# Side-chain swaps in a minibinder against 3-dehydroquinate dehydratase

Target, 3-dehydroquinate dehydratase from Alphaproteobacteria: MHKIWVINGPNLNLLGQRNLDHYEGQTFDELTQLLHTKAKEMDLIVECRQSNHEGDLVDWIQAAKSQVEGIIINAGGLTHTSVSIHDALEILECPKIEVHISNIYAREEFRRKSLVSPVVNGMIAGFGQKGYILALEHIKTLIKANN

Starting binder, 94 residues: GEEDEEREIEAGEERFEKLPREEAENIGQLLIKDPKTAFELLLSVLEEFYEDPGSIEELVFVDPEEKFLKEISIKKIISMDEDDIREFVEELLR

The two are predicted to dock like this:
């Protein structure tokens, strides 16, 4: 079975908690559980990681080189500002998929530029939490093509 | 719509800077680097959204510099067979 990491940046741990007008929204823990279930159906091993600290994400990206066959990353706001994450991703050679829950063009102008997208294999935005499932399906294809 | 004409005057660049926020919220965005990636992402979209597209009305395709390439309604994509999708991808990337 192929192992991948799903790396989530700042504030993603608050998913589903900040939208009090929509009690039916999935929390971060529920998303994590869904990803484990879906990955198992696809013969993938998924480990989900989240941090509000840039350095943790950089360290995990560096560690991924020897530990996993691919990564899915939602760097949160760091997507638009972190040269450090960009540089770490550029060095990493395994399949990499960028995900955003919202369409970044529906947000502020400064969110329309990703420092991550140039150094990953693809980007999926605006599909809500289903964007992570699309990323799982796609990264499985990319890993299989490498093998 | 009567306002659709501005969306095609300047391919890619002008469209993204002028999208209304409401319309942008109903859009799924896919970054495309090659035809194989585009084809397989579209197949995945069909698998996940065939029975329920949710709030997504349009798919927008961008290049690695995040410039607009093309858009298509999700209803149109859902109605296409595999050959139609393959042809769309080929036209998308030339």

The site comprised a target strand (N121–A125), neighbouring loops including F127, and helical surfaces around Y105 and along K130–L142. The binder's first strand paired with the target strand, and its third helix lay alongside K130–L142. All structures and binding effects here were computed, not measured.

Each round modified the baseline, the best design to that point. Residues numbered above 100 belong to the target, and the rest to the binder unless stated otherwise.

## Round 1

E40→L, E47→K, E48→R and F49→W altered the third helix. E40 had grazed target T141, and E47 had no stable partner. E48 had rested on L134 near the like-charged E137, and F49 against F127 and K130.

Benchmarked against the baseline, the variant ranked far lower for predicted binding. It could not be docked with confidence, leaving the cause unresolved.

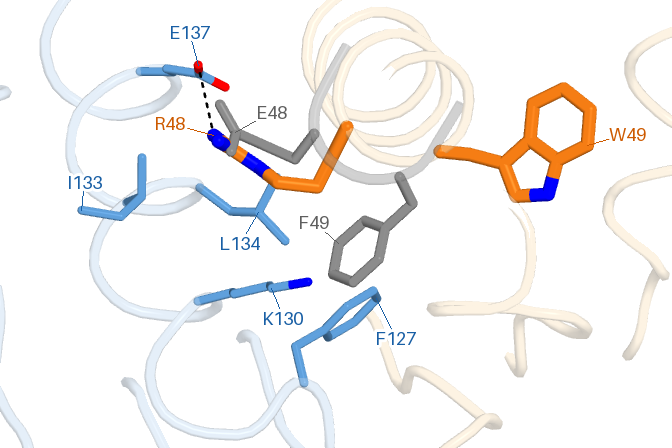
E48→R and F49→W near F127, K130, L134 and E137, with old side chains gray, new ones orange and target residues blue. Only one of the repeated predictions is pictured each time, with dashes for its possible hydrogen bonds; a bond that most other predictions lack is treated as absent in the text.

## Round 2

The swaps were F16→Q, G28→S, K33→D and S44→A. Loop residue F16 had contacted target Y105, and strand residue G28 had skimmed A125–F127. K33, in a loop, had hydrogen-bonded to the S117 and V120 backbone, and helical S44 to E137.

Following these swaps, the target was predicted to be bound far worse. No reliable pose emerged. Shortening K33 and reversing its charge plausibly removed a donor for backbone carbonyls, although any of the four could have contributed.

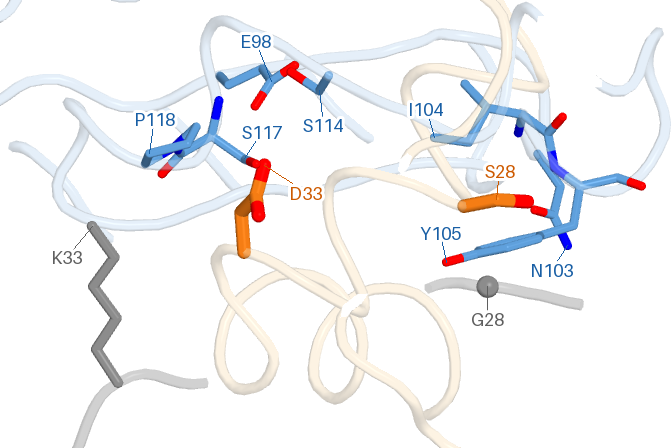
K33→D and G28→S, laid onto the earlier pose, with target N103, Y105, S114 and S117.

## Round 3

Q29→L changed a strand residue that had touched target Y105 and A125. E48→Y replaced the helical acid beside L134 and E137.

The pair was a predicted gain for binding and became the baseline. L29 kept the backbone hydrogen bond to A125 and added contact with N103. Y48 spread across K130, I133 and L134, while V45 lost F127. Covering nonpolar surface and relieving charge repulsion probably helped, but neither swap was tested alone.

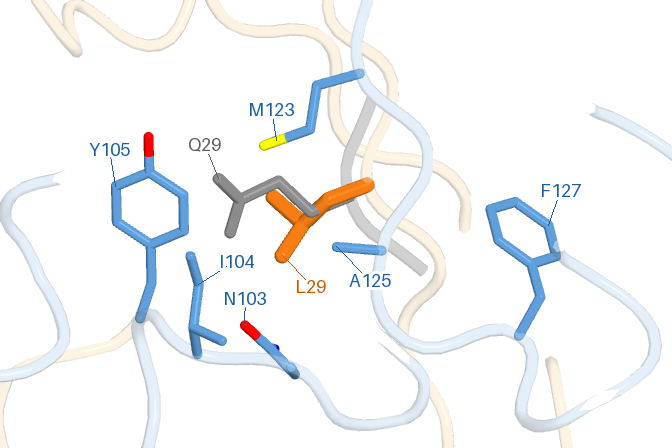
Q29→L among target N103, Y105, M123 and A125.

## Round 4

L29→R and L31→I altered the strand, where L29 had paired with target A125 and L31 had met G122 and M123. In the loops, E17→D shortened the salt-bridge partner of R112, and F68→Y modified a ring touching Y105.

Relative to the baseline, the variant probably bound far worse in the model, and its placement was uncertain. A charge on the largely nonpolar patch around position 29 was one possible cause.

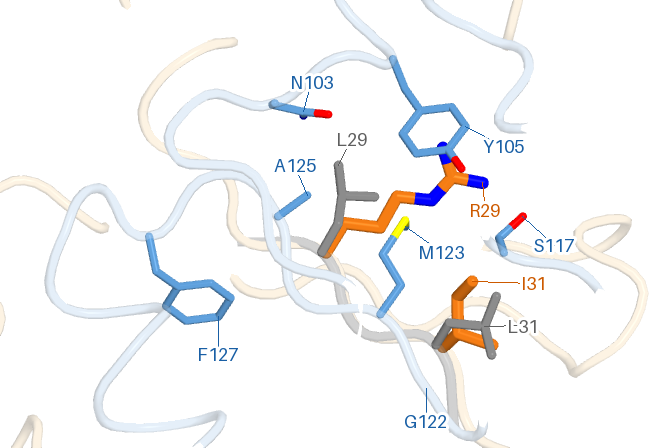
L29→R and L31→I with target Y105, G122, M123 and A125.

## Round 5

F16→Y added a hydroxyl to the ring against target Y105. G28→F put a large side chain where the strand had brushed A125 and F127.

In this model, the swaps appeared to leave the binder far worse at binding, with no trustworthy pose. Both replacements of G28, serine and phenylalanine, occurred in such variants, suggesting little room there, though position 16 also changed each time.

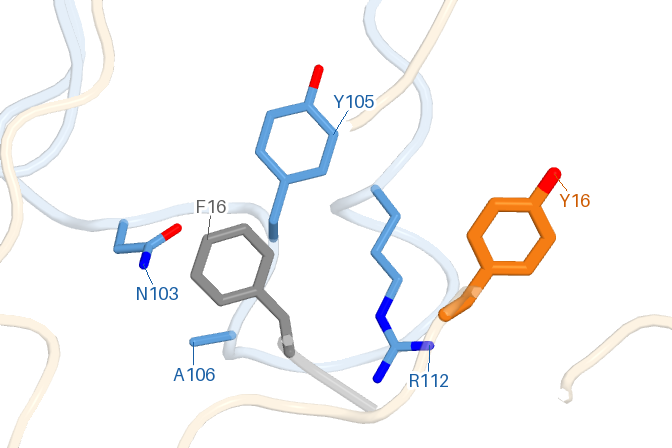
F16→Y, laid onto the earlier pose, near target N103, Y105, A106 and R112.

## Round 6

L31→E, V45→F, Y48→L and L59→M were combined. L31 had touched target G122 and M123, helical V45 had touched L134, and Y48 had covered K130, I133 and L134. L59, on the second strand, had met F127.

Against the baseline, the variant ranked far lower for predicted binding. E31 kept its backbone bond to M123 but lost G122, and L48 lost K130. F45 gained F127, which M59 retained. The cost of partly burying E31's charge may have outweighed the added contacts.

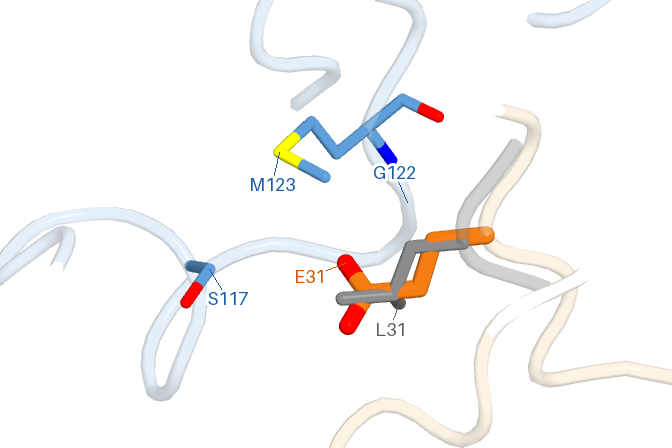
L31→E beside target S117, G122 and M123.

## Round 7

F16→G removed the side chain against target Y105. Y48→F deleted the hydroxyl from the ring over K130, I133 and L134, and L59→M again varied a contact with F127.

Afterwards, the target was expected to be bound far worse, and no dependable pose was found. Uncovering Y105 and loosening the binder's loop offered one explanation, but the other two swaps could not be cleared.

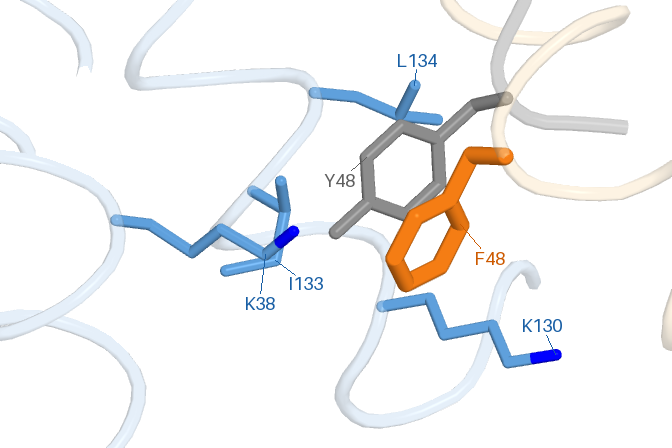
Y48→F with the target's K38, K130, I133 and L134.

## Round 8

The swaps were F16→W, T37→N and V62→W. F16 had lain against target Y105, helical T37 against T141 and L142, and V62, on the second strand, lightly against M123.

The set amounted to a predicted loss for binding. W16 and N37 kept their partners, and W62 engaged Y105 and M123. L29 traded N103 for M123, and E66 lost Y105. Two tryptophans around Y105 may have crowded their neighbours.

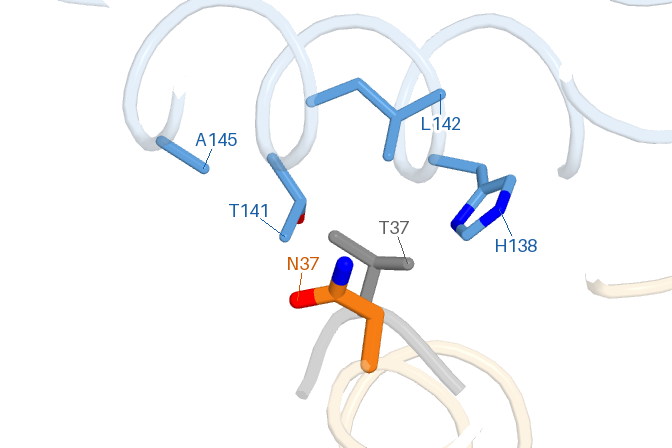
T37→N near target H138, T141 and L142.

## Round 9

F16→M, L31→M and S44→I changed the loop contact with target Y105, the strand contact with G122 and M123, and the helix contact with E137, respectively.

Compared with the baseline, the variant probably bound better in the model, and it was carried forward. M16 retained Y105, M31 extended to S117 and V120, and I44 spanned L134, E137 and H138. Elsewhere L41 gained I124, while K33 lost its bond to S117.

Flexible, uncharged methionine may have fitted position 31 better than branched isoleucine or charged glutamate, and isoleucine offered more nonpolar surface than serine at 44. Individual contributions were not separated.

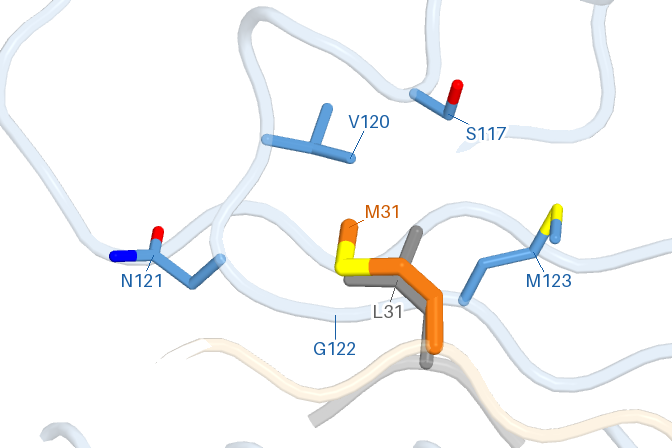
L31→M against target S117, V120, G122 and M123.

## Round 10

A24→P and E25→K altered the second helix, and L30→I the strand. A24 had hydrogen-bonded through its backbone to target N103 and touched A106. E25 had grazed G126, and L30 had contacted I124 and F127.

In this model, the swaps appeared to leave the binder worse at binding. P24 had no lasting contact, K25 only brushed N103, and I30 lost I124. M16 also lost Y105, and I44 lost H138. Branching closer to the backbone may have kept isoleucine from reaching as leucine had.

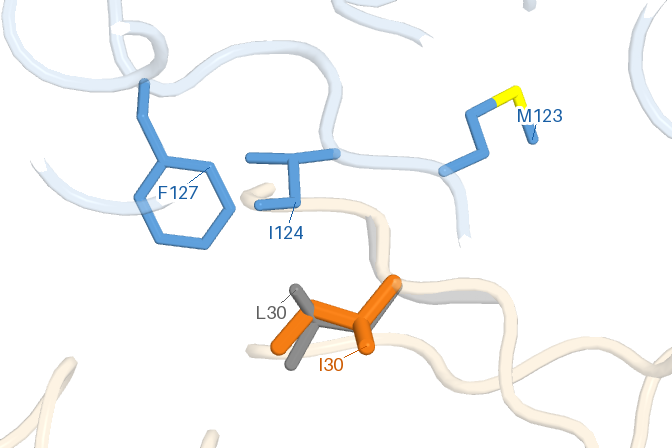
L30→I with target M123, I124 and F127.

## Round 11

E40→T changed a third-helix residue resting on target T141. E57→V, in a loop, and E91→S and L93→F, in the last helix, changed residues without stable target contacts.

Benchmarked against the baseline, the variant ranked higher for predicted binding and replaced it. T40 kept T141, the other three stayed off the interface, and I56 lost F127. The contacts did not explain the gain; removing three glutamates from an acidic binder may have mattered.

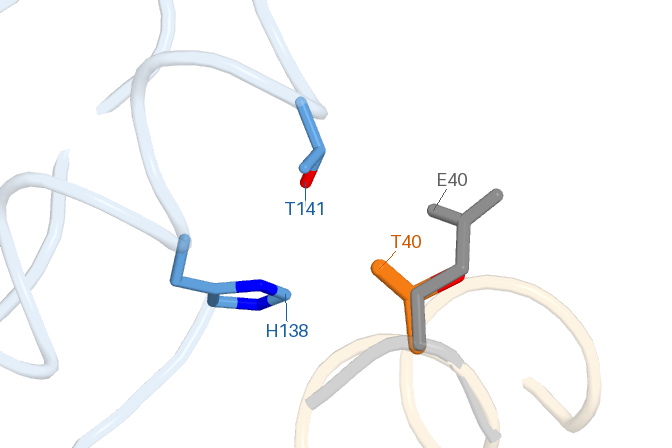
E40→T beside target H138 and T141.

## Round 12

The swaps were E14→K, A24→P, I27→V and T37→S. Loop residue E14 had no steady partner. A24 and strand residue I27 had made backbone hydrogen bonds to target N103, and T37 had touched L142.

With these swaps, the target was predicted to be bound about as well as by the baseline, which was kept. Both bonds to N103 disappeared, P24, V27 and S37 made only glancing contacts, and K14 remained unengaged. These edge contacts therefore seemed dispensable.

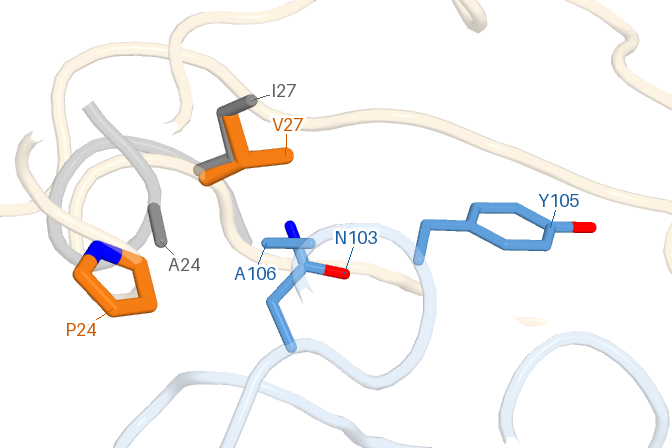
A24→P and I27→V near target N103, Y105 and A106.

## Round 13

L30→I revisited the strand contact with target I124 and F127. Y50→R, in the third helix, and K70→A, in the third strand, changed residues with no persistent target partner.

The combination was a large predicted loss for binding. I30 again lost I124, and contacts from I27 to N103, L29 to I104 and K33 to N121 lapsed. R50 and A70 stayed uninvolved. The repeated loss implicated L30→I, although the other swaps could have disturbed the binder's fold.

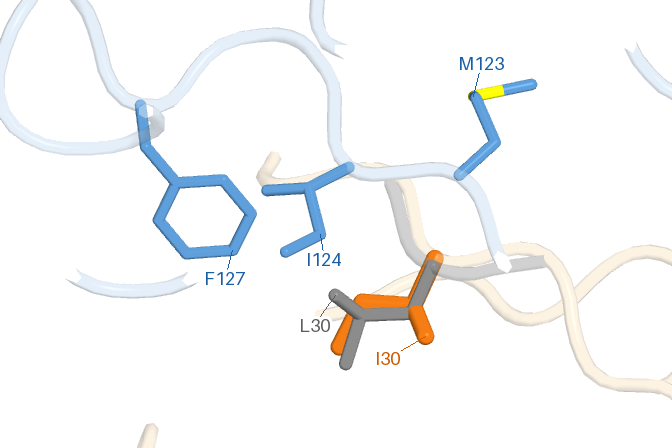
L30→I alongside target M123, I124 and F127.

## Round 14

A24→P and E25→K were applied as a pair. In the second helix, A24 had contacted target N103 and A106, whereas E25 had no stable partner.

Relative to the baseline, the variant probably bound about the same in the model and was not adopted. The pose shifted, neither new residue held a contact, and L29 lost I104. This tolerance pointed to L30→I as the main liability in round 10, although the baseline had since changed.

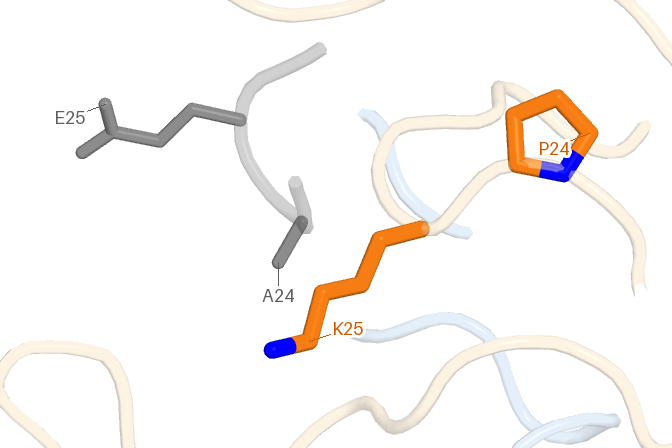
A24→P and E25→K, with the old binder laid onto the new pose and no target residue close enough to draw.

## Round 15

L19→Q, P64→R and E65→D altered loops, and L41→A the third helix. L19 had touched target Y105, and L41 had bridged I124 and H138. P64's backbone had hydrogen-bonded to S117, and E65 had skimmed P118.

In this model, the swaps appeared to leave the binder far worse at binding, and no pose was convincing. Losing two nonpolar contacts, or proline's hold on the loop's shape, could have been responsible.

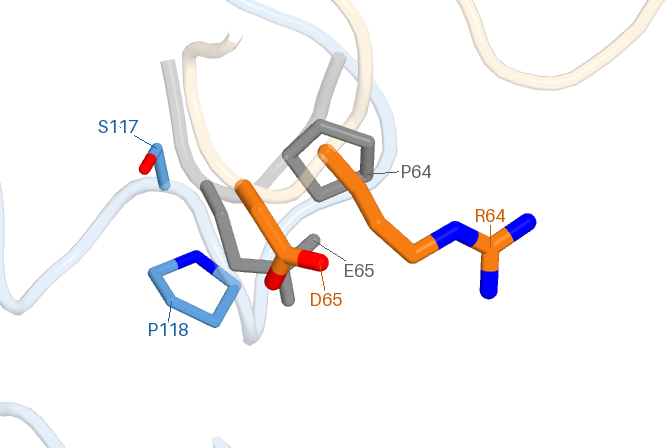
P64→R and E65→D near target S117 and P118.

## Round 16

E25→K, in the second helix, and S55→K, in a loop, replaced residues that had no lasting target contact.

Against the baseline, the variant ranked far lower for predicted binding. K25 grazed the target's D21 and G126, while K55 bonded to the G126 backbone and lay against F127. The pose shifted, and despite gains elsewhere, M31 lost S117 and G122. Because E25→K had been tolerated alongside A24→P, S55→K was the likelier cause, perhaps by pulling the binder out of its seat.

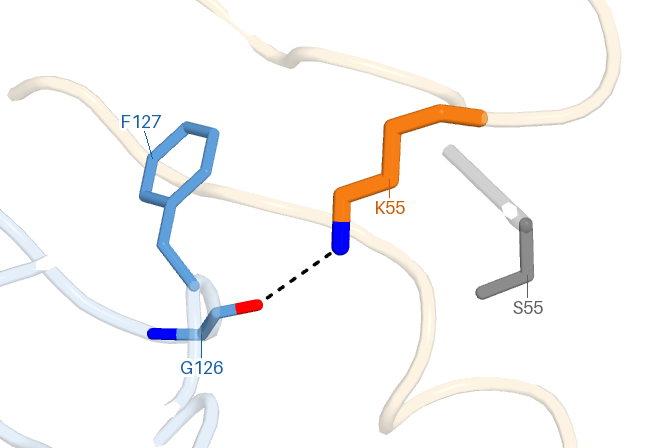
S55→K by target G126 and F127, with the old binder laid onto the new pose.

## Final design

The round 11 variant was the best overall, with a confidently modelled interface and far better predicted binding than the start. It carried Q29→L and E48→Y from round 3; F16→M, L31→M and S44→I from round 9; and E40→T, E57→V, E91→S and L93→F from round 11.

Final sequence: GEEDEEREIEAGEERMEKLPREEAENIGLLMIKDPKTAFTLLLIVLEYFYEDPGSIVELVFVDPEEKFLKEISIKKIISMDEDDIREFVESLFR

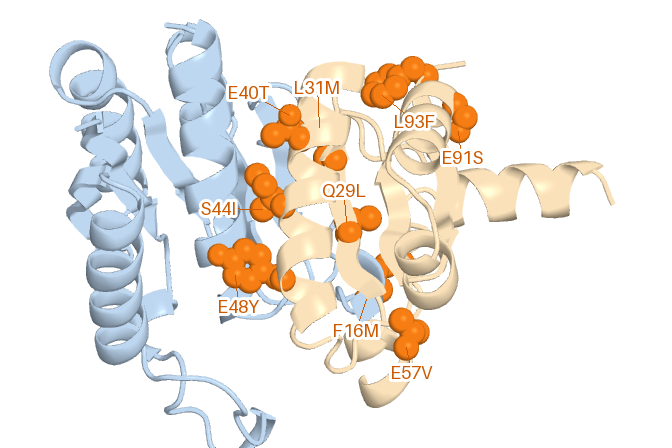
The final complex, with the target pale blue, the binder pale orange and side chains that differ from the start as orange spheres.

## What the target wants from a binder

The predictions favored a strand paired with target M123 and A125 and bearing nonpolar side chains: leucine at 29, leucine at 30 reaching I124 and F127, and methionine at 31. Along the target helix they favored L41, I44 and Y48 over I124, I133, L134 and H138. F49 and L59 covered F127, M16 and L19 covered Y105, and K33, P64 and E66 supplied polar anchors to V120, S117, S114 and R107. Positions 24 and 25 were comparatively permissive.

The predictions disfavored variants with isoleucine at 30, charges at 29 or 31, a side chain at 28, aspartate at 33, lysine at 55, or paired tryptophans near Y105. Because swaps always came in groups, each preference remained an inference.